Designing a minibinder against an anti-anti-sigma factor from Methylomagnum ishizawai

The target is an anti-anti-sigma regulatory factor (an antagonist of an anti-sigma factor) from Methylomagnum ishizawai, possibly a single domain of it. The site is a mostly helical surface that mixes hydrophobic and charged side chains, and the binder is a helical protein of 76 residues.

Target sequence: MPIVVETLDNGTARLGVGSGMTIYEAAGLKADLLRAVAEHTELDIDLSEVAELDTAGLQLLVLAKREAVKAGHVLHLSGHSGPVREVLGLYRMESYFGDPVVLPAD

Starting binder: NKEIKEFRELAIKLIQKDGSEVSKEEIKELMRLYRKLQKRGKKLTEEERKLLKAFLRAFEYYTENNNDYFAEVASQ

This is the structural model for those sequences.
């Protein structure tokens, strides 16, 4: 069960997703993402452990963003792994979610 | 290549749509383009092959398991 929710210092909920965001995980991930989006006014999805992302995984991120917008909630993506960056590049969607792909160090 | 550009543009459009807005005709056209591109084999660039691979993984599961994932996202 790779989904972990914690509260960051600024009150944002942080959700860690597991190594696979593919069609094989899609049903469980959909339920977890939609619940997290609904339950938290500001949510950060940590993508740093994602080793594999396919088109189904990308669709789930799009769905989460759309549901957050509908709810008036804020969704962030962070920690983009190499596989995540590659798929975003293939679909020309690096800026779709509004987050920097690489975060500066503090 | 005009066909890969057309495929990418349609796939982006469908990924970003609410599923209730996705027509069966659009899914059929996407699949037609996919099959056409798949048959080109060695003529595809590395980027084109990676794009088709990312799409194929999701869609093979859908077609083999009778799982209408695109339509399920749309209808939910």
């Amino acid at each position: 069960m790779p989904i972990v929710v914690e509260t960051l210092d600024n009150g944002t909920a942080r959700l860690g997703v597991g190594s696979g965001m593919t069609i094989y995980e899609a049903a469980g991930l959909k339920a977890d993402l939609l619940r997290a989006v609904a339950e938290h006014t500001e949510l950060d999805i940590d993508l740093s452990e994602v080793a594999e992302l396919d088109t189904a995984g990308l669709q789930l991120l799009v769905l989460a963003k759309r549901e957050a917008v509908k709810a008036g909630h804020v969704l962030h993506l962070s920690g983009h792994s190499g596989p995540v960056r590659e798929v975003l590049g293939l679909y020309r969607m690096e800026s779709y979610f509004g987050d920097p792909v690489v975060l500066p160090a503090d | 290549n005009k066909e890969i550009k057309e495929f990418r543009e349609l796939a982006i459009k469908l990924i970003q749509k609410d599923g209730s807005e996705v027509s069966k005709e659009e899914i059929k056209e996407l699949m037609r383009l996919y099959r056409k591109l798949q048959k080109r084999g060695k003529k595809l660039t590395e980027e084109e092959r990676k794009l088709l691979k990312a799409f194929l993984r999701a869609f093979e599961y859908y077609t083999e398991n009778n799982n209408d994932y695109f339509a399920e996202v749309a209808s939910q």

In the starting model, the binder's first helix lies against target Gln59, Tyr91 and Met93, while its third helix runs from target Leu90 past Thr55 to Ile23. All structures and binding changes here come from computation, and none is measured in the lab. Each step is compared with the baseline, the best design up to that point. Changes always refer to the binder.

The first step is E47G+Y61T, both in the third helix. Glu47 forms a salt bridge with target Arg92, and Tyr61 rests on target Ile23 and Tyr24. Predicted recognition of the target is about equal to that of the baseline, which stays. Gly47 only grazes target Leu90, and Thr61 keeps the Ile23 contact alone, so neither the salt bridge nor the ring appears essential.

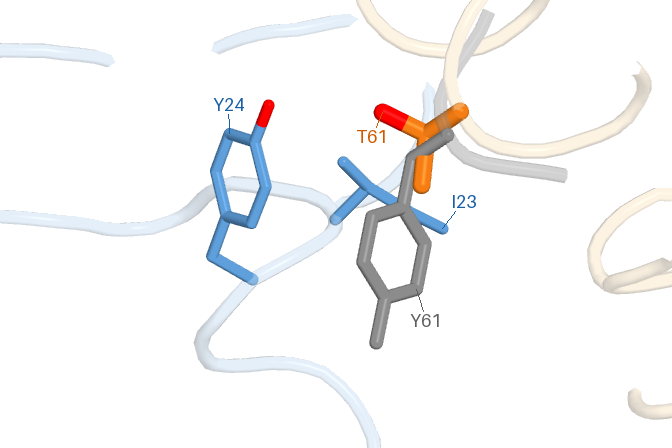
Y61T beside target Ile23 and Tyr24, with the old side chain gray, the new one orange and target residues blue. Each close-up shows one of several predicted models, with close polar atoms joined by dashes; the description keeps to bonds found in a majority of the models.

R8Q alters the first helix, where Arg8 hydrogen-bonds to the backbone of target Leu90 and lies against the similarly charged Arg92. The variant should bind about as well as the baseline and is not kept. Gln8 cannot be placed reliably, though losing a hydrogen bond and relieving repulsion could plausibly cancel out.

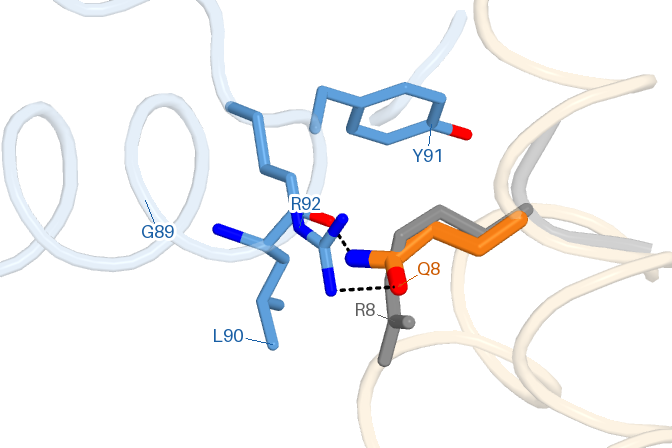
R8Q with target Gly89, Leu90, Tyr91 and Arg92.

D18P+Q76P changes a loop residue that brushes target Arg66 and a terminal residue with no stable contact. In silico, the pair should raise affinity, and it becomes the baseline. Pro18 packs against Arg66, and Pro76 against target Leu63 and Glu67. The binder's fourth helix also gains hydrogen bonds, from Tyr69 to target Gln59 and from the Glu72 backbone to target Lys30. Proline restricts backbone motion and may steady these flexible regions, but the two contributions cannot be separated.

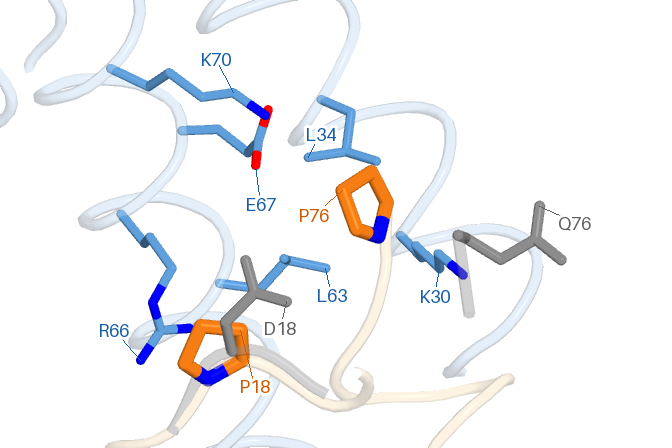
Q76P and D18P with target Lys30, Leu34, Leu63, Arg66, Glu67 and Lys70, the old binder laid onto the new pose.

I12Y+Y61K replaces Ile12, which sits on target Tyr91, and Tyr61, which covers target Ile23 and Tyr24. Predicted recognition is far poorer than in the baseline, and the pair is dropped. The model gives no dependable arrangement for either residue. Tyrosine may be too large at position 12, or lysine may suit the hydrophobic Ile23 badly.

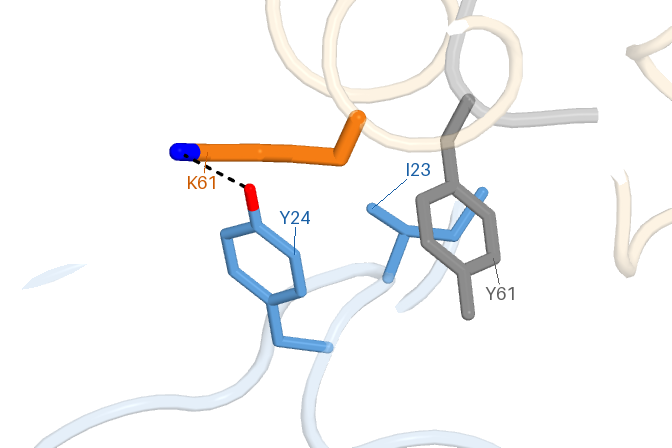
Y61K beside target Ile23 and Tyr24.

E47M+Y61F revisits Glu47, now only skimming target Leu90 and Arg92, and Tyr61, still on target Ile23 and Tyr24. The variant should bind about as well as the baseline, so nothing is carried forward. Met47 packs on Leu90 and Phe61 on Ile23, while binder Ile15 loses target Met93. As with threonine, giving up the Tyr24 contact seems to cost little.

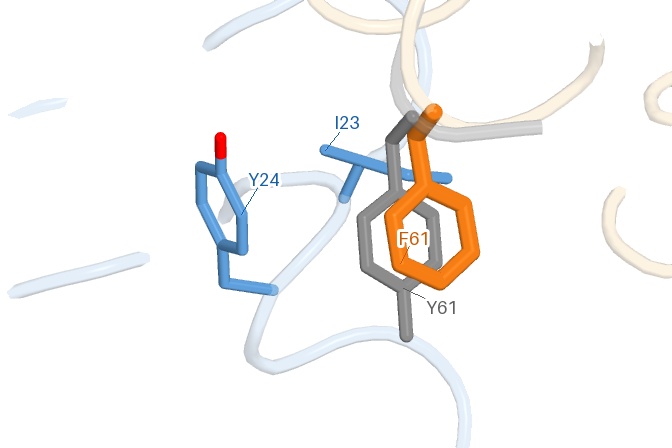
Y61F beside target Ile23 and Tyr24.

A74S changes a fourth-helix alanine that lightly touches target Gln59 and Leu63. In silico, it should leave affinity essentially unaltered, and the baseline stands. Ser74 hydrogen-bonds to Gln59 and, through its backbone, to target Arg66. Such bonds may do little more than replace those made with water.

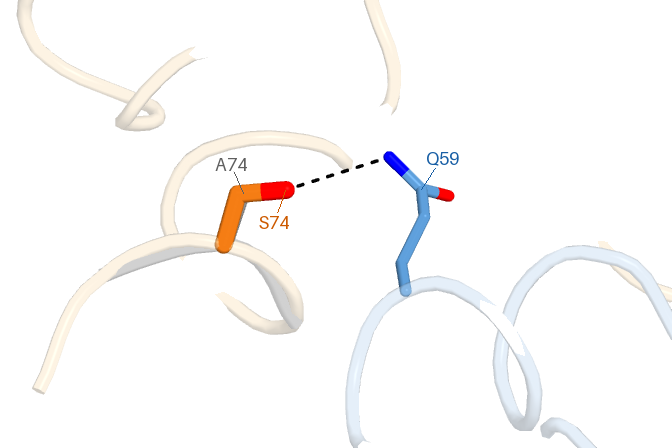
A74S next to target Gln59.

R8F+K50Y puts aromatic rings in place of two positive residues. Arg8 lies against target Arg92, while Lys50 packs on target Leu90 and Glu86 and forms a salt bridge with the latter. Predicted recognition is poorer than in the baseline, and both changes are discarded. Their new contacts are uncertain. Since position 8 tolerates glutamine, the lost salt bridge is a reasonable suspect, although Phe8 could also fit badly.

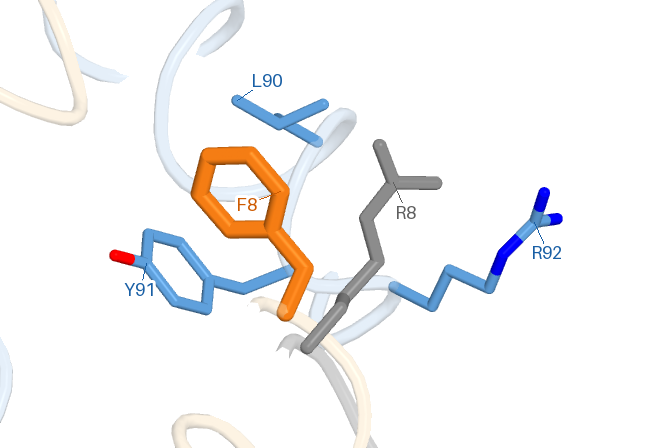
R8F with target Leu90, Tyr91 and Arg92.

K50E+A54M reverses the charge facing target Glu86 and enlarges Ala54, whose backbone hydrogen-bonds to target Thr55. The variant should bind less tightly than the baseline and is set aside. No trustworthy pose emerges. Glu50 would be expected to repel Glu86, and methionine may not fit where the binder's backbone comes so close to the target.

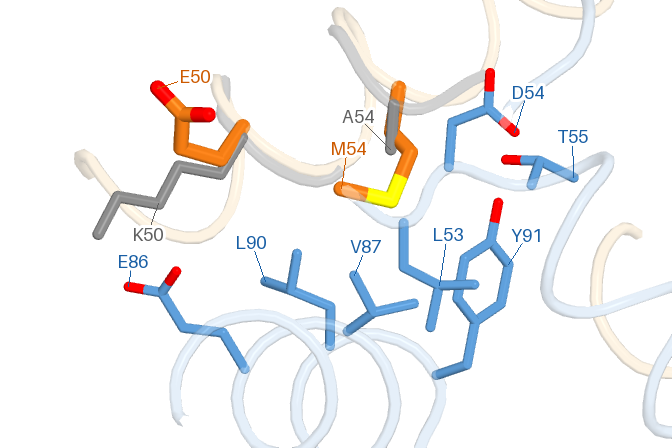
A54M and K50E with target Leu53, Asp54, Thr55, Glu86, Val87, Leu90 and Tyr91.

A11R+Y62D introduces charges at Ala11, which just reaches target Tyr91, and at Tyr62, which has no consistent target contact. In silico, the pair should lower affinity sharply, so it is not kept. Neither side chain can be located with confidence. Arginine may crowd Tyr91, and aspartate, a poor helix former, may weaken the binder's own structure.

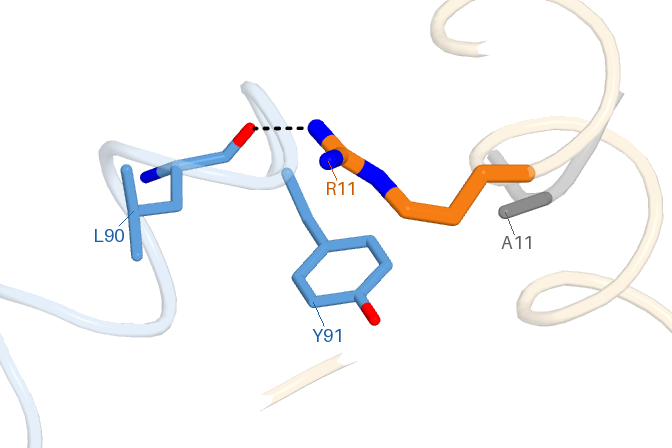
A11R near target Leu90 and Tyr91.

F55L+A74E changes Phe55, which rests on target Thr55, and Ala74, at the edge of target Gln59 and Leu63. Predicted recognition is far poorer, and the baseline is unchanged. The modelled complex is too uncertain to show why. Leucine may leave a gap where the ring was, or glutamate may bury a charge near a hydrophobic surface.

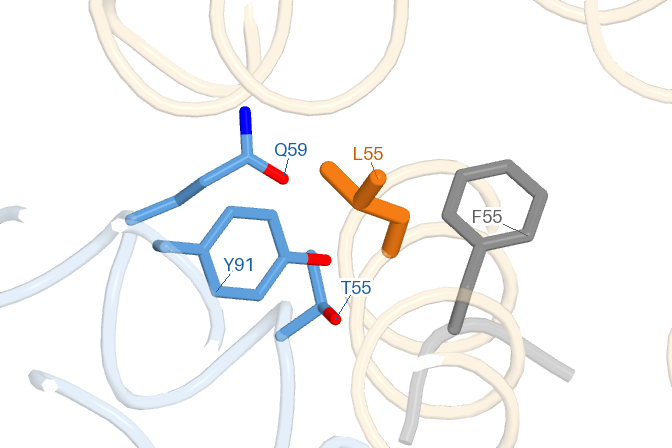
F55L with target Thr55, Gln59 and Tyr91, the variant laid onto the earlier design's pose.

V73L adds one carbon to a fourth-helix residue that packs against target Gln59. The variant should bind more tightly than the baseline and replaces it. Leu73 reaches target Ala26, Ala56 and Leu60 as well as Gln59. Binder Tyr69 gives up its contacts with Ala56 and Gln59, while Tyr62 and the Phe70 backbone gain hydrogen bonds to Gln59. This gain belongs to a single change, probably because leucine fills a hydrophobic pocket that valine is too short to occupy.

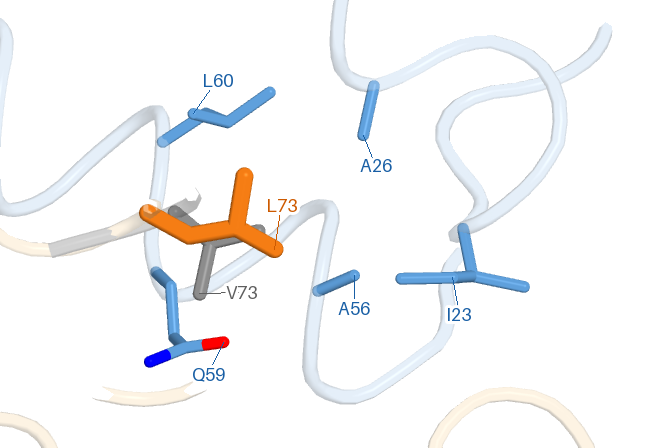
V73L with target Ile23, Ala26, Ala56, Gln59 and Leu60.

K17Q+P76W changes Lys17, in slight contact with target Arg66, and Pro76, which lies on target Glu67. In silico, the pair should lower affinity, and it is dropped. Gln17 still only brushes Arg66, but Trp76 packs on target Ala26, Ala56, Gln59 and Leu60, the same residues that Leu73 contacts in the baseline. The hydrogen bonds from binder Gln16 to Arg66 and Tyr62 to Gln59 disappear. The large ring may compete for the pocket and disturb its surroundings.

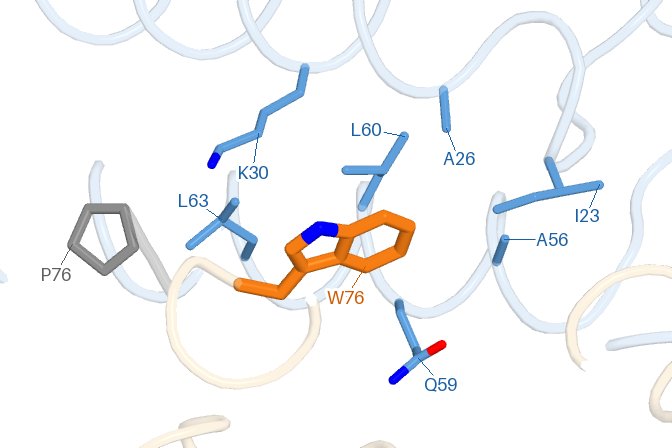
P76W with target Ile23, Ala26, Lys30, Ala56, Gln59, Leu60 and Leu63, the old binder laid onto the new pose.

K5E+R57K changes Lys5, which has no regular partner on the target, and Arg57, which packs on target Tyr24 and forms a salt bridge with Glu52. Predicted recognition is improved over the baseline, and both changes are carried forward. Glu5 forms a salt bridge with target Arg92, and Lys57 keeps both of the arginine's contacts. Binder Arg8, Ala11 and Ile15 gain packing on target Arg92, Tyr91 and Thr55, respectively. The new charge pair may draw the first helix in, though K5E is not tested alone.

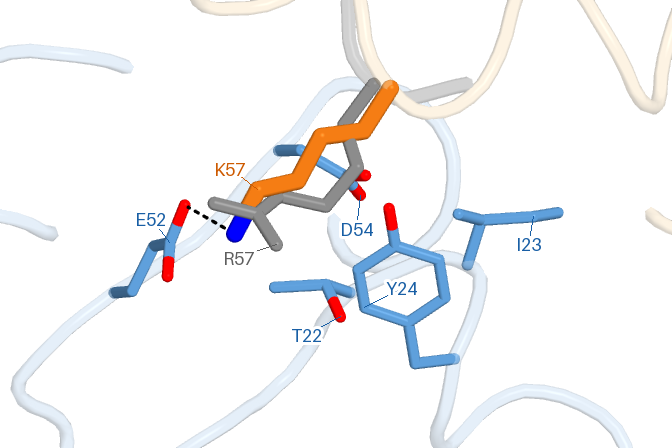
R57K with target Thr22, Ile23, Tyr24, Glu52 and Asp54.

L73H+S75E replaces Leu73, seated against target Ala56, Gln59 and Leu60, and Ser75, whose backbone hydrogen-bonds to target Lys30. The variant should bind far less tightly than the baseline and is discarded. Neither new residue holds a lasting contact, and binder Tyr62 loses its bond to Gln59. The polar histidine is probably a poor match for the pocket, although Glu75 may contribute.

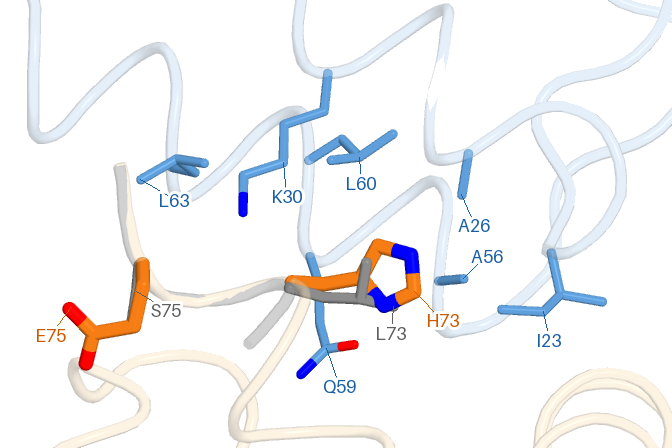
L73H and S75E with target Ile23, Ala26, Lys30, Ala56, Gln59, Leu60 and Leu63.

Y61E+L73K places charges at Tyr61, on target Ile23, and at Leu73, in the pocket beside target Leu60. In silico, the pair should lower affinity greatly, and the baseline stays. The binder shifts, with Glu61 still on Ile23 but Lys73 making no stable contact. Hydrogen bonds to target Gln59 and Lys30 are lost too. The cost of burying a lysine is a likely cause, though the effect of Glu61 is not isolated.

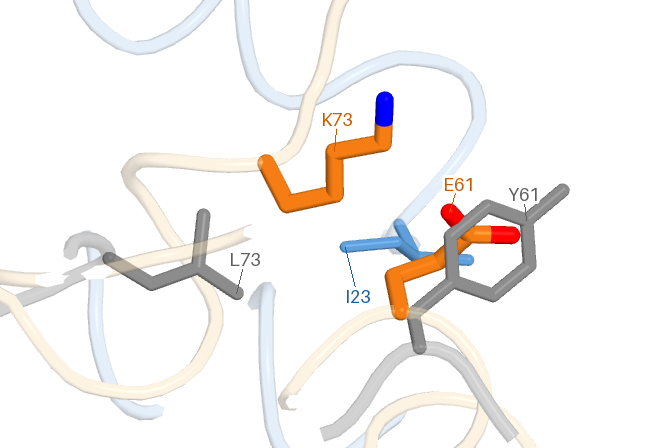
L73K and Y61E with target Ile23, the old binder laid onto the new pose.

L51K+L73V changes Leu51, which packs on target Leu90 and Tyr91, and returns the pocket residue Leu73 to valine. Predicted recognition is far poorer than in the baseline, so neither change is kept. The model cannot settle on a pose. Valine presumably gives back the earlier gain, but earlier designs dock with it, which suggests that a lysine against Leu90 and Tyr91 does further harm.

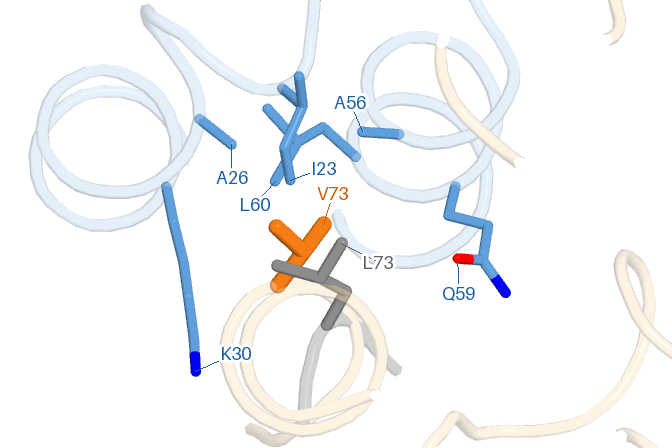
L73V with target Ile23, Ala26, Lys30, Ala56, Gln59 and Leu60.

F59Y+A74M changes binder Phe59, which makes no persistent target contact, and Ala74, whose backbone now hydrogen-bonds to target Arg66. The variant should bind more tightly than the baseline and takes its place. Tyr59 remains off the interface, while Met74 packs on target Gln59 and Val62. Binder Ile15 also picks up Val62 and lets go of Thr55. Methionine may cover hydrophobic surface that alanine and serine cannot reach, but an indirect effect of Tyr59 remains possible.

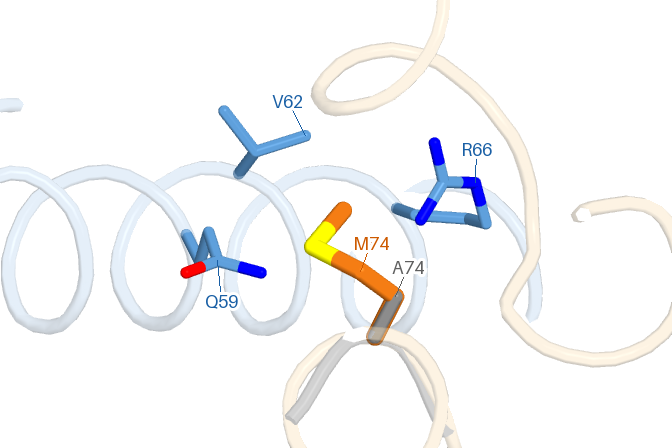
A74M with target Gln59, Val62 and Arg66.

The best design overall is this variant, K5E+D18P+R57K+F59Y+V73L+A74M+Q76P relative to the start. It is predicted to bind far better than the starting binder, with a confidently modelled interface.

Final binder: NKEIEEFRELAIKLIQKPGSEVSKEEIKELMRLYRKLQKRGKKLTEEERKLLKAFLKAYEYYTENNNDYFAELMSP

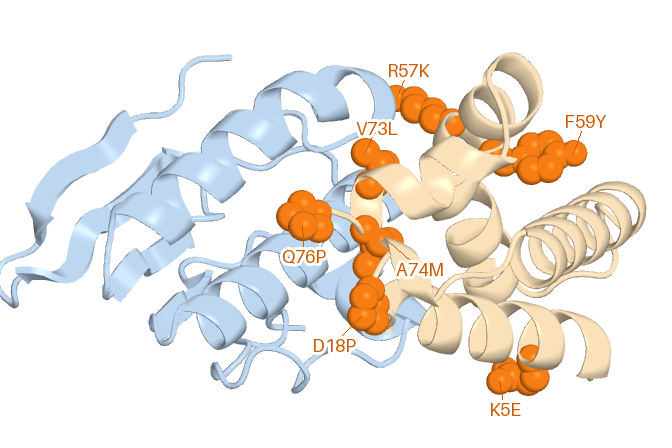
The final complex, with the target pale blue, the binder pale orange and side chains that differ from the start as orange spheres.

The predictions favor a binder that covers the hydrophobic surfaces around target Gln59. The clearest preference is for leucine at position 73, in the pocket formed by target Ala26, Ala56, Gln59 and Leu60, with methionine at 74 reaching target Val62. Binder Ile12, Ile15 and Leu51 cover target Tyr91 and its neighbors, Phe55 rests on target Thr55, and the small Ala11 and Ala54 sit where room seems limited. Tyr62 and the Phe70 backbone hydrogen-bond to Gln59 itself.

Around this core, the favored designs pair opposite charges: binder Glu5 with target Arg92, Lys50 with Glu86, and Lys57 with Glu52. They also carry prolines at 18 and 76. Position 47 accepts glycine or methionine, position 8 glutamine, and position 61 threonine or phenylalanine. The models argue against polar or charged residues at 73, charges at 11, 51, 61, 62 or 74, extra bulk at 12, 54 or 76, and the loss of Lys50 or Phe55. These warnings come from paired changes, so each is less certain than the preference for Leu73.